# Reshaping an antibody against a DUF1059 protein

The starting design was an antibody Fv, a pair of heavy-chain and light-chain variable domains, set against a DUF1059 domain-containing protein from Nocardioides. Every structure and binding outcome described here was computed, not measured.

Target sequence: MTAYAGACQDLGFICDWRVSADRRSAAVDGLVDHLNEIHATGSTSPALSAVVDSHITETPAGTSGGAHTKEHAS

Starting design: VH: EVQLVESGGGLVQPGGSLRLSCAASGFTFSKSIMVWVRQAPGKGLEWVAFIVHVLDFTYYADTMKGRFTISRDNSKNTLYLQMNSLRAEDTAVYYCTRLSQYKFMIDVWGQGTLVTVSS VL: DIQMTQSPSSLSASVGDRVTITCSASSSNNYLYWYQQKPGKSPKPWIYRVTNLESGVPSRFSGSGSGTDFTLTISSLQPEDFATYYCQHESGLTMTFGQGTKVEIK

Predicted starting complex, target first:
Amino acid sequence: MTAYAGACQDLGFICDWRVSADRRSAAVDGLVDHLNEIHATGSTSPALSAVVDSHITETPAGTSGGAHTKEHAS
Amino acid sequence: EVQLVESGGGLVQPGGSLRLSCAASGFTFSKSIMVWVRQAPGKGLEWVAFIVHVLDFTYYADTMKGRFTISRDNSKNTLYLQMNSLRAEDTAVYYCTRLSQYKFMIDVWGQGTLVTVSS
Amino acid sequence: DIQMTQSPSSLSASVGDRVTITCSASSSNNYLYWYQQKPGKSPKPWIYRVTNLESGVPSRFSGSGSGTDFTLTISSLQPEDFATYYCQHESGLTMTFGQGTKVEIK
């Protein structure tokens, strides 16, 4: 039951866009794709992926009393 | 106490080069988006370039592309603008500026430094 | 690059008049900002994200609009409002200023 989130502005871009995903790799890939598409950062760079990964936050899903449960394989 | 102080302006001949510097203080420079904006005498504001803090990605106005380079040295809290192949239409006051993180507004402006490109 | 069309380029008005300045952007988003500049001075941040007044900006100023069309309004012009006003748009890749509107007091 884990949510992985990232914010484009926390990477220092002029952008309110955010990602949320049930897997860390999906959040990283989503934010990298957004940066490439919207901010023209270039293709997949290991350096960019590493910086993005360091800015992904993990929160337990369902702490608000919601009925959301999710198993995360990775 | 946030301050931006530009230097390095002056008179230069067409085709010449000049490097502007901007000394920053009173904020975490390495985590800030920095912007160069210019204003020709009696004319409006024109964006030149900005640099973001992640991996120092840089962005340029089309008219500056290939001639100007924005960069920074976080250890010296200094922003730079390298200007090459200068033309008369590059004559302007050049402002060093900071972009606010959440508003995305240029909230701090330096006093400007004048670049005059003339024979 | 994004195109910005600001109008009018200049205007003269009397103290107490309602003044309206418009900006049109070629790209639709609400990252639209206004700056005030007085002669010989650096510009000042004035309105951010279309409608939000910066600290210290008098309540006679307002911003409105959405998408591509935006307006700065001064409800009752005062002598200290003599200045040039610039709109500015940003896309996350580029920033573009309007040409400016010089406001003169009759």
């Amino acid at each position: 039951m884990t949510a992985y989130a990232g914010a484009c502005q926390d990477l220092g871009f002029i952008c309110d866009w955010r990602v949320s995903a049930d897997r860390r790799s999906a959040a990283v890939d989503g934010l990298v794709d957004h940066l490439n598409e919207i901010h023209a950062t270039g293709s997949t760079s290991p350096a960019l992926s590493a910086v993005v990964d360091s800015h992904i936050t993990e929160t337990p899903a369902g702490t608000s009393g919601g009925a959301h449960t999710k198993e995360h394989a990775s | 106490e946030v301050q931006l102080v530009e230097s390095g302006g002056g008179l230069v001949q067409p085709g010449g080069s000049l490097r502007l510097s901007c000394a920053a203080s009173g904020f975490t420079f390495s985590k800030s988006i920095m912007v160069w904006v210019r204003q020709a005498p009696g004319k409006g504001l024109e964006w030149v370039a900005f640099i973001v803090h992640v991996l120092d990605f840089t962005y340029y106005a089309d008219t500056m592309k290939g001639r100007f380079t924005i960069s920074r040295d976080n250890s010296k809290n200094t922003l730079y603008l390298q200007m090459n192949s200068l033309r008369a239409e590059d004559t302007a006051v050049y402002y060093c500026t900071r972009l606010s993180q959440y508003k995305f507004m240029i909230d701090v402006w330096g006093q400007g430094t004048l670049v005059t490109v003339s024979s | 690059d994004i195109q910005m069309t600001q109008s009018p380029s200049s205007l003269s008005a009397s103290v107490g008049d309602r003044v309206t300045i418009t900006c049109s952007a070629s790209s639709s988003n609400n990252y639209l900002y206004w700056y005030q500049q007085k002669p010989g001075k650096s510009p000042k941040p004035w309105i951010y994200r279309v409608t939000n007044l910066e600290s210290g900006v008098p309540s006679r100023f307002s911003g409105s609009g959405s998408g591509t069309d935006f307006t700065l309004t001064i409800s009752s012009l005062q002598p200290e409002d003599f200045a040039t006003y610039y709109c500015q748009h940003e896309s996350g890749l580029t920033m573009t200023f309007g040409q400016g509107t010089k406001v003169e007091i009759k």

Residues are numbered sequentially along each chain, not by an antibody scheme.

The antibody sat around the target's Gly12–Asp16 loop. Heavy-chain Ile33, Phe50, Leu99 and Phe104 and light-chain Glu90 surrounded target Ile14, while heavy-chain CDR-H2 covered a hydrophobic patch including target Leu11, Phe13, Leu48 and Val51. Light-chain Arg49 formed a salt bridge with target Asp16, and CDR-L3 met a helix end at target Ile38 and His39.

## Step 1: Heavy-chain Val54→Leu and Leu99→Met

This variant was predicted to be less able to bind than the starting design, which remained the current lead. In CDR-H2, Leu54 reached target Leu48 and made a backbone hydrogen bond with target Leu11, while Met99 in CDR-H3 stayed against target Ile14. However, heavy-chain His53 and Phe57 lost their respective contacts with target Gly12 and Phe13, so the longer leucine may have displaced its neighbours.

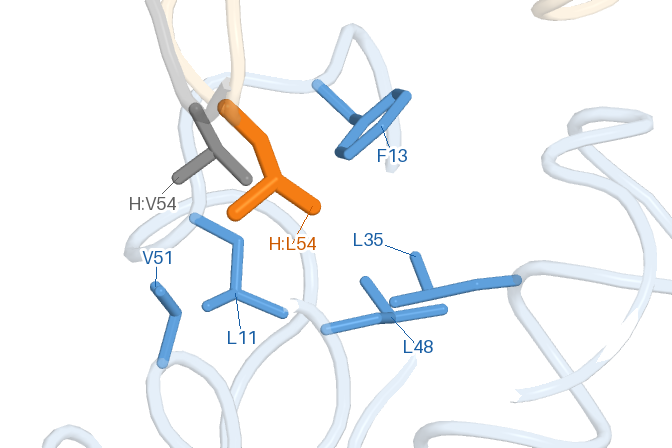
Heavy-chain Val54→Leu, with the old side chain gray, the new one orange, and target Leu11, Phe13, Leu48 and Val51 blue. Only one of the repeated predictions is pictured each time, with dashes for its possible hydrogen bonds; the discussion ignores those that don't recur across predictions.

## Step 2: Heavy-chain Phe57→Arg and light-chain Tyr31→Ala

Against this pair, the current lead was expected to remain by far the better binder. Heavy-chain Phe57 had rested on target Phe13, Thr41 and Leu48, and light-chain Tyr31 had hydrogen-bonded to target Asp16. The variant could not be placed reliably, but putting a charge on a greasy patch and removing a polar partner were both plausible costs.

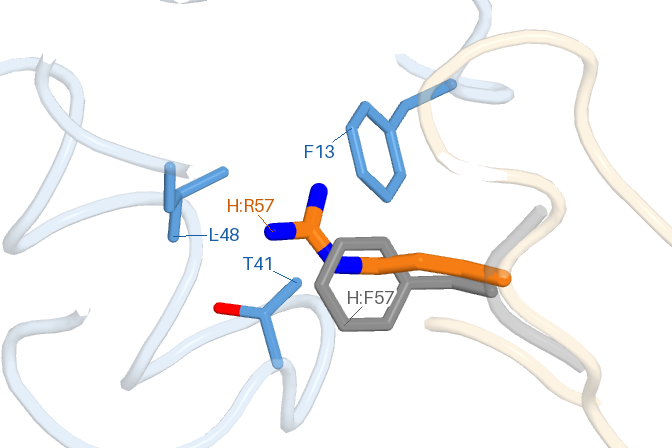
Heavy-chain Phe57→Arg, laid onto the earlier design's pose beside target Phe13, Thr41 and Leu48.

## Step 3: Heavy-chain Val54→Leu and Phe104→Leu

These replacements weakened the modelled interaction. In CDR-H3, Leu104 still touched target Ile14 and Cys15 but no longer reached Gln9. Leu54 again found target Leu48, and again its CDR-H2 neighbours lost contacts. New contacts from heavy-chain Gln101 and light-chain Leu93 apparently did not compensate.

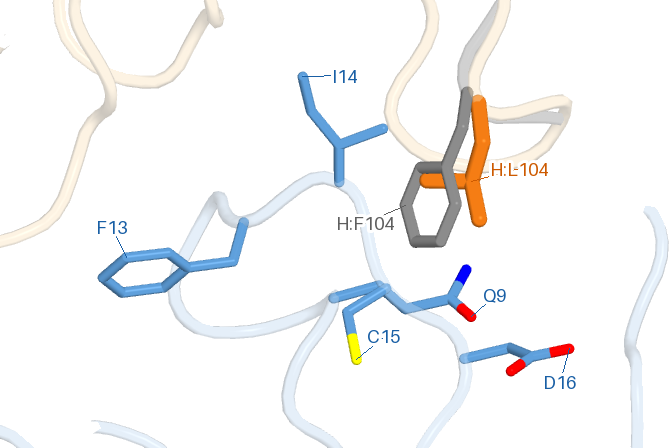
Heavy-chain Phe104→Leu near target Gln9, Ile14 and Cys15, with the old binder laid onto the new pose.

## Step 4: Heavy-chain Tyr102→Thr and Phe104→Val

Predicted binding for this pair was far worse than for the current lead. Both CDR-H3 rings had leaned on target Gln9, and Phe104 also covered target Ile14 and Cys15. No dependable pose emerged, though short, branched side chains probably could not span the same surface.

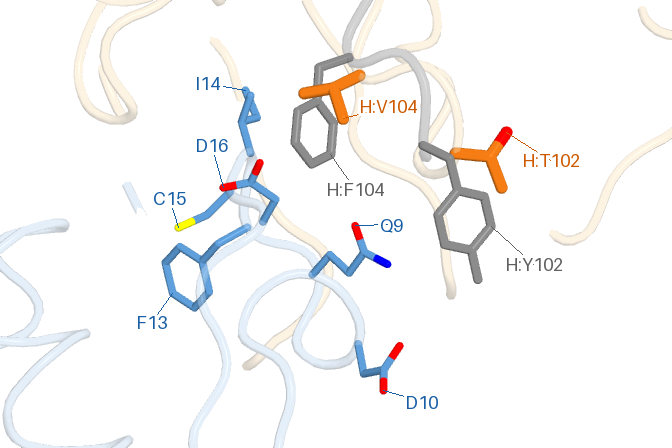
Heavy-chain Tyr102→Thr and Phe104→Val beside target Gln9, Asp10, Ile14 and Cys15.

## Step 5: Heavy-chain Ile33→Asn and Tyr59→Met

These changes were computed to leave the antibody less able to bind. In CDR-H1, Asn33 gave up packing against target Phe13 and Ile14 but hydrogen-bonded to the backbone of target Gly12. In CDR-H2, Met59 lost the tyrosine's bond to the target His39 backbone and found no lasting substitute. That missing hydroxyl may have mattered, although neither replacement was tested alone.

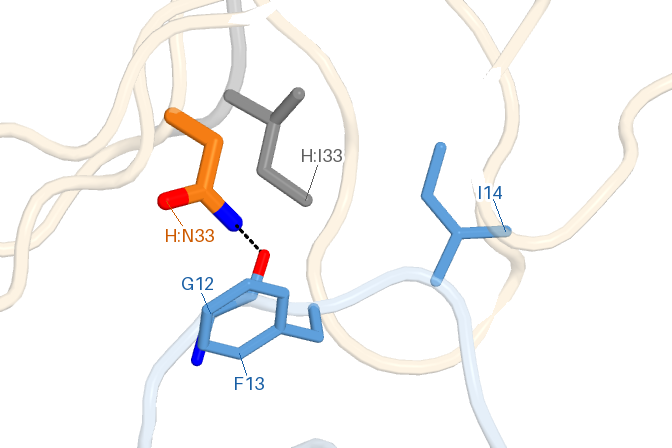
Heavy-chain Ile33→Asn with target Gly12, Phe13 and Ile14.

## Step 6: Heavy-chain Phe50→Leu and Gln101→Arg, light-chain Glu90→Arg

The current lead was predicted to outperform this variant by a wide margin. Heavy-chain Phe50 and light-chain Glu90 had flanked target Ile14, while heavy-chain Gln101 only grazed target Gln9 and Asp10. An arginine might have suited that aspartate, but the variant's position was too uncertain for contacts to explain the result.

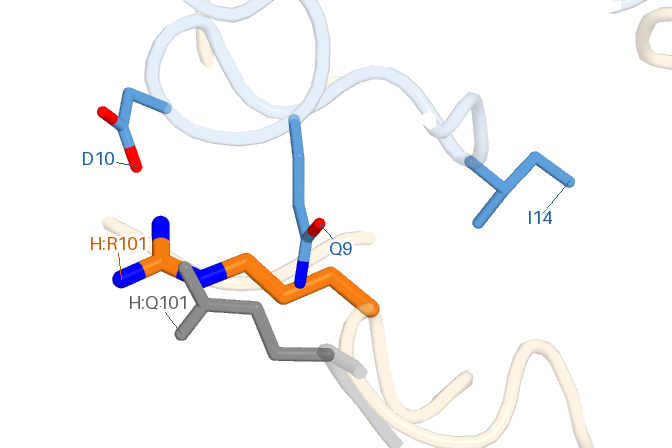
Heavy-chain Gln101→Arg with target Gln9, Asp10 and Ile14.

## Step 7: Heavy-chain Leu55→Phe and Phe57→Leu

Exchanging these CDR-H2 side chains weakened the predicted interaction. Phe55 touched target Ala47, Leu48 and Val51, just as leucine had. Leu57 kept target Phe13 and Thr41 but lost Leu48, and heavy-chain Val54 slipped off target Val51. The ring seemed more useful at position 57, a reminder that the same hydrophobic groups can fit differently when rearranged.

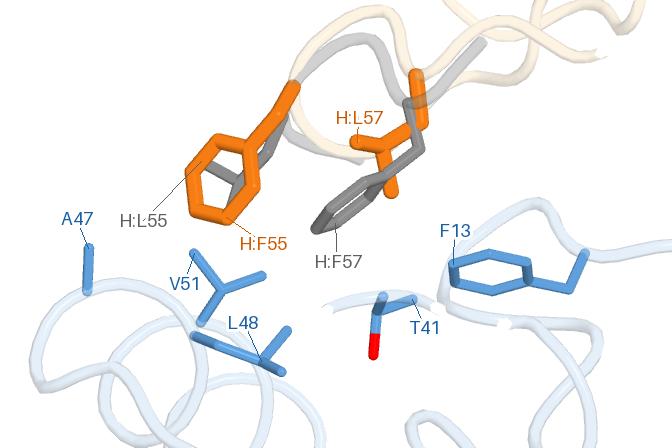
Heavy-chain Leu55→Phe and Phe57→Leu beside target Phe13, Thr41, Ala47, Leu48 and Val51.

## Step 8: Heavy-chain Leu55→Arg and Phe104→Trp, light-chain Leu93→Arg

Expected binding here fell far below that of the current lead. Heavy-chain Leu55 had lain on the target helix carrying Leu48, heavy-chain Phe104 on the central loop, and light-chain Leu93 on target Ile38 and His39. With no trustworthy structure for the variant, the effects of added charge and bulk could not be separated.

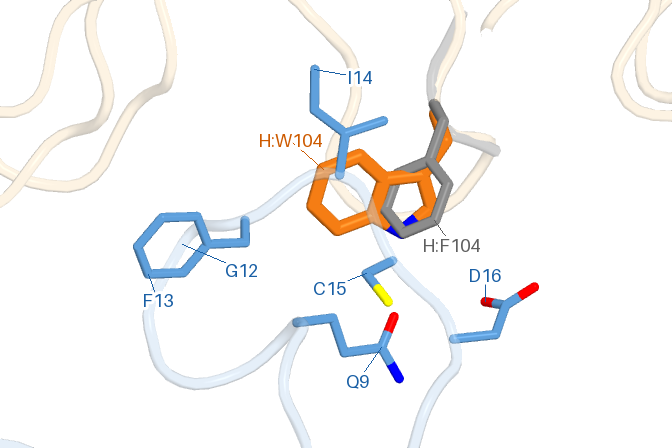
Heavy-chain Phe104→Trp, overlaid on the earlier design's pose near target Gln9, Ile14, Cys15 and Asp16.

## Step 9: Heavy-chain Phe57→Gln and light-chain Tyr31→Lys

This variant was predicted to be less capable of binding. Heavy-chain Gln57 retained target Thr41 but lost Phe13 and Leu48. In CDR-L1, Lys31 bonded to the target Ile14 backbone instead of pairing with Asp16, which the tyrosine had held. Either loss could have contributed, and a nearby opposite charge did not guarantee a salt bridge.

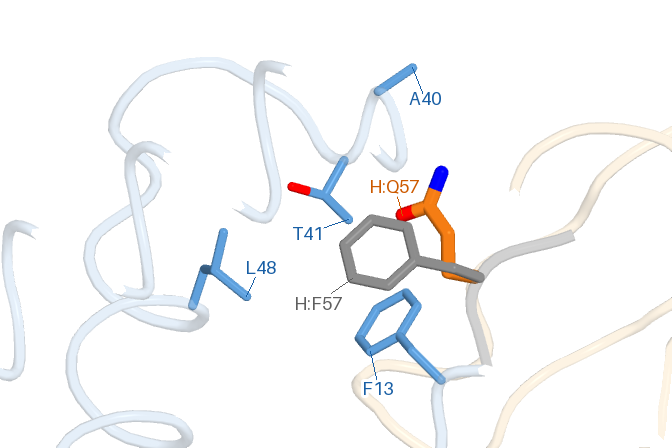
Heavy-chain Phe57→Gln with target Phe13, Ala40, Thr41 and Leu48.

## Step 10: Heavy-chain Phe57→Thr and Gln101→Tyr, light-chain Leu93→Glu

The current lead remained much the better binder in the predictions. The variant had no convincing pose, so any explanation is tentative. Heavy-chain Thr57 lacked the ring that had covered target Phe13 and Leu48, and light-chain Glu93 may have been repelled by backbone oxygens around target Ile38. Heavy-chain Tyr101 added bulk where there had been little contact.

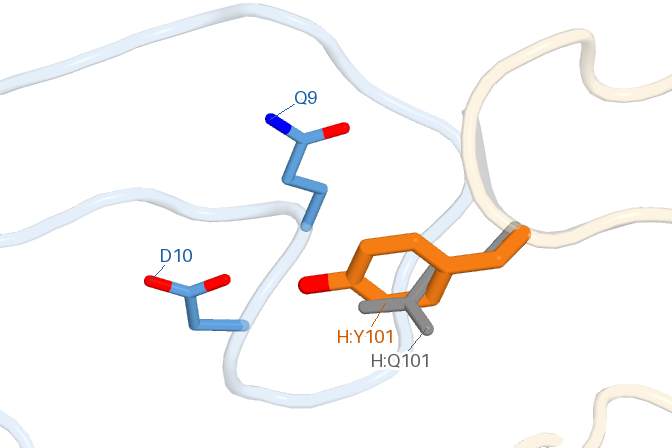
Heavy-chain Gln101→Tyr, superimposed on the earlier design's pose beside target Gln9 and Asp10.

## Step 11: Heavy-chain Tyr59→Thr and Phe104→Gln

Together, these replacements greatly weakened the computed interaction. The new contacts could not be established. Threonine was probably too short to reach the target His39 backbone, and glutamine lacked the flat face that Phe104 had offered target Gln9, Ile14 and Cys15.

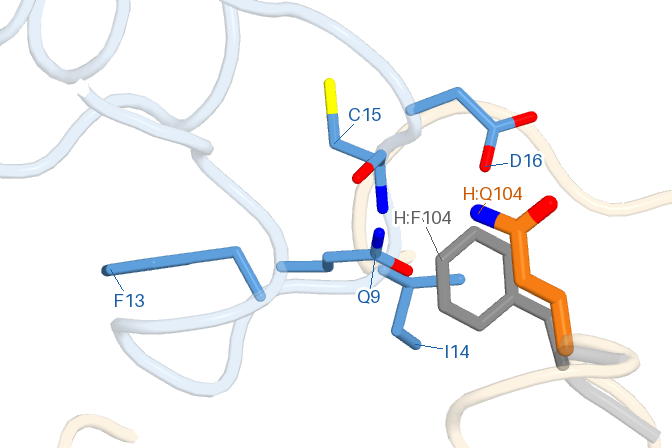
Heavy-chain Phe104→Gln, laid onto the earlier design's pose near target Gln9, Ile14 and Cys15.

## Step 12: Heavy-chain Leu99→Val and light-chain Leu93→Arg

Predicted binding for this pair was better than for the current lead, and both replacements were carried forward. Heavy-chain Val99 still touched target Ile14. In CDR-L3, where leucine had only packed, Arg93 hydrogen-bonded to the backbones of target Glu37 and Ile38 and rested against Ala40.

Helix ends like this expose carbonyl oxygens, which suit arginine's hydrogen-bond donors. That may have outweighed packing lost by heavy-chain Phe50 and Phe57, though the valine could also have helped.

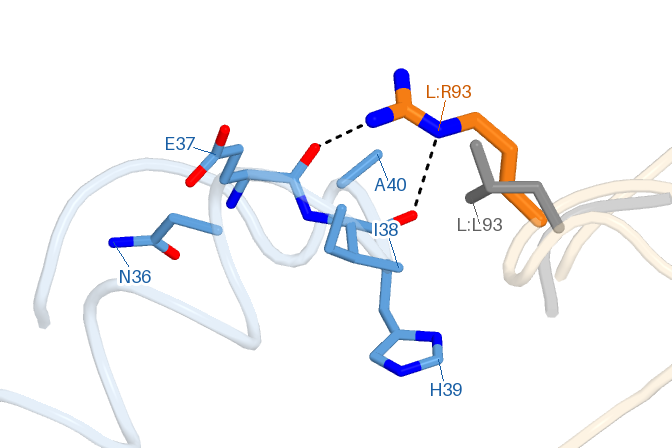
Light-chain Leu93→Arg with target Glu37, Ile38, His39 and Ala40.

## Step 13: Heavy-chain Ile33→Thr and light-chain Glu90→Tyr

This variant was expected to be better able to bind, and it became the current lead. Heavy-chain Thr33 traded packing along the target loop for a hydrogen bond to its Gly12 backbone. Light-chain Tyr90 kept the contact with target Ile14, plausibly a better neighbour for a ring than for a charge. Heavy-chain His53 also bonded to target Gly12, and heavy-chain Phe57 regained target Phe13.

Asparagine had made a similar bond from position 33 in step 5, so that bond alone did not ensure a gain.

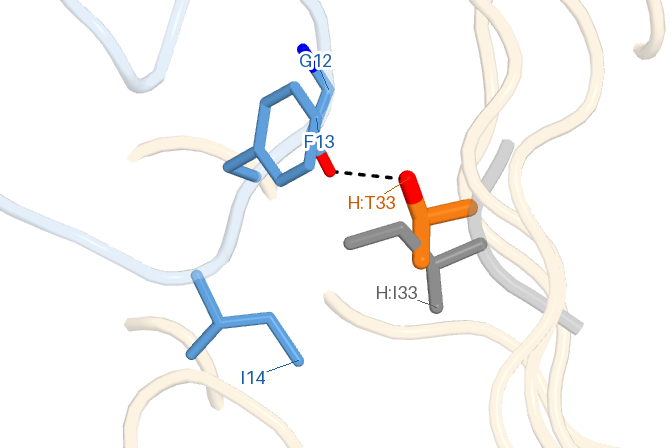
Heavy-chain Ile33→Thr with target Gly12, Phe13 and Ile14.

## Step 14: Heavy-chain His53→Phe and Phe104→Tyr, light-chain Gly92→Ser

With these replacements, the current lead was outperformed in predicted binding, and all three were kept. Heavy-chain Tyr104 preserved the ring's packing and added hydrogen bonds to target Gln9 and Asp16 and to the backbone at Cys15 and Asp16. Light-chain Ser92 kept its backbone bond to target His39 and gained one to the Ile38 backbone. Heavy-chain Gln101 and Tyr102 formed bonds around target Gln9 and Asp10.

Heavy-chain Phe53 stayed on target Leu11 and Gly12 without histidine's hydrogen bond, and light-chain Tyr31 lost its bond to the target Asp16 side chain. Adding hydroxyls while preserving packing may have more than covered those losses.

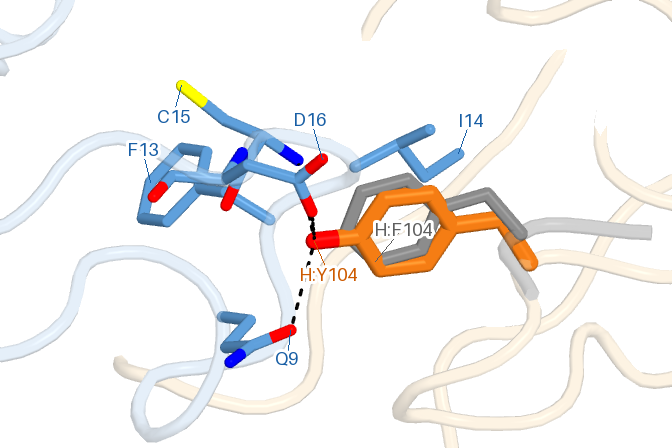
Heavy-chain Phe104→Tyr with target Gln9, Ile14, Cys15 and Asp16.

## Step 15: Heavy-chain Val52→Pro and light-chain Arg93→Gln

This pair sharply weakened the modelled interaction and was dropped. Heavy-chain Pro52 still touched target Gly12 and Phe13. Light-chain Gln93 bonded to target Ile38 and His39 but lost Glu37 and Ala40. Heavy-chain Val54 and Gln101 also lost hydrogen bonds to the target backbone. Proline may have strained CDR-H2, or neutral glutamine may have suited the helix end less well.

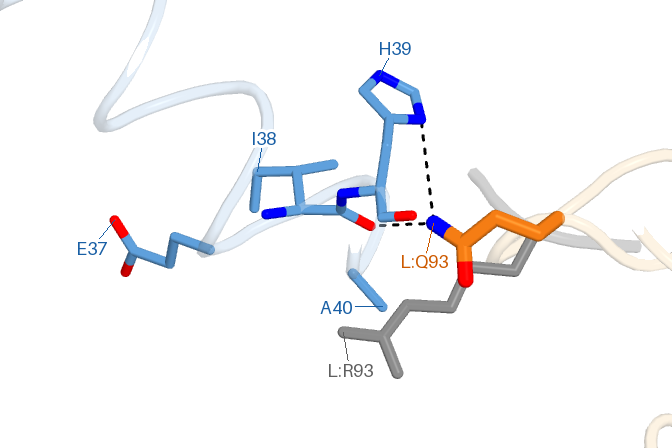
Light-chain Arg93→Gln with target Glu37, Ile38, His39 and Ala40.

## The final design

The best design came from step 14 and was predicted to bind far better than the start, with a confidently modelled interface. It carried heavy-chain Ile33→Thr, His53→Phe, Leu99→Val and Phe104→Tyr, plus light-chain Glu90→Tyr, Gly92→Ser and Leu93→Arg.

Final sequence: VH: EVQLVESGGGLVQPGGSLRLSCAASGFTFSKSTMVWVRQAPGKGLEWVAFIVFVLDFTYYADTMKGRFTISRDNSKNTLYLQMNSLRAEDTAVYYCTRVSQYKYMIDVWGQGTLVTVSS VL: DIQMTQSPSSLSASVGDRVTITCSASSSNNYLYWYQQKPGKSPKPWIYRVTNLESGVPSRFSGSGSGTDFTLTISSLQPEDFATYYCQHYSSRTMTFGQGTKVEIK

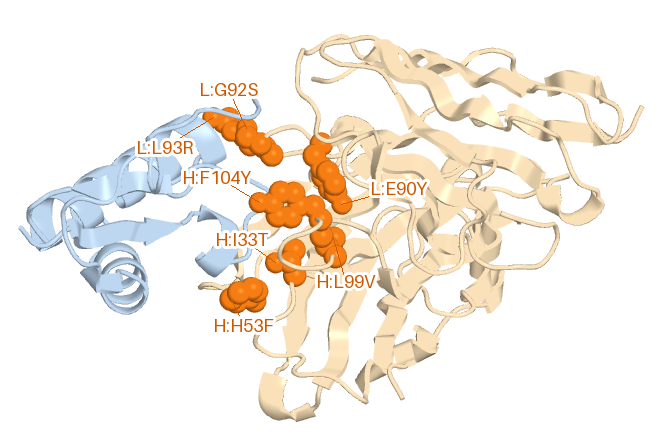
The whole final complex, with the target pale blue, the binder pale orange and side chains that differ from the start as orange spheres.

## What this target wants from a binder

The predictions favored a hydrophobic centre edged with hydrogen bonds, although replacements always came in groups, so individual preferences remain inferences. Heavy-chain Val54, Leu55 and aromatic Phe57 suited the patch around target Phe13 and Leu48. Compact heavy-chain Val99 and aromatic light-chain Tyr90 flanked target Ile14, and heavy-chain Tyr104 supplied both a ring and a hydroxyl for the central loop.

At the edges, the favored design held target Asp16 with light-chain Tyr31 and Arg49. It offered hydrogen-bonding side chains to exposed target backbone: heavy-chain Thr33 at Gly12, and heavy-chain Tyr59 with light-chain Ser92 and Arg93 at the Glu37–His39 helix end.

The predictions disfavored every combination that removed the ring from heavy-chain 57, 59 or 104 or from light-chain 31. They also went against variants with leucine at heavy-chain 54, proline at heavy-chain 52, or arginine facing hydrophobic surface from heavy-chain 55 or light-chain 90.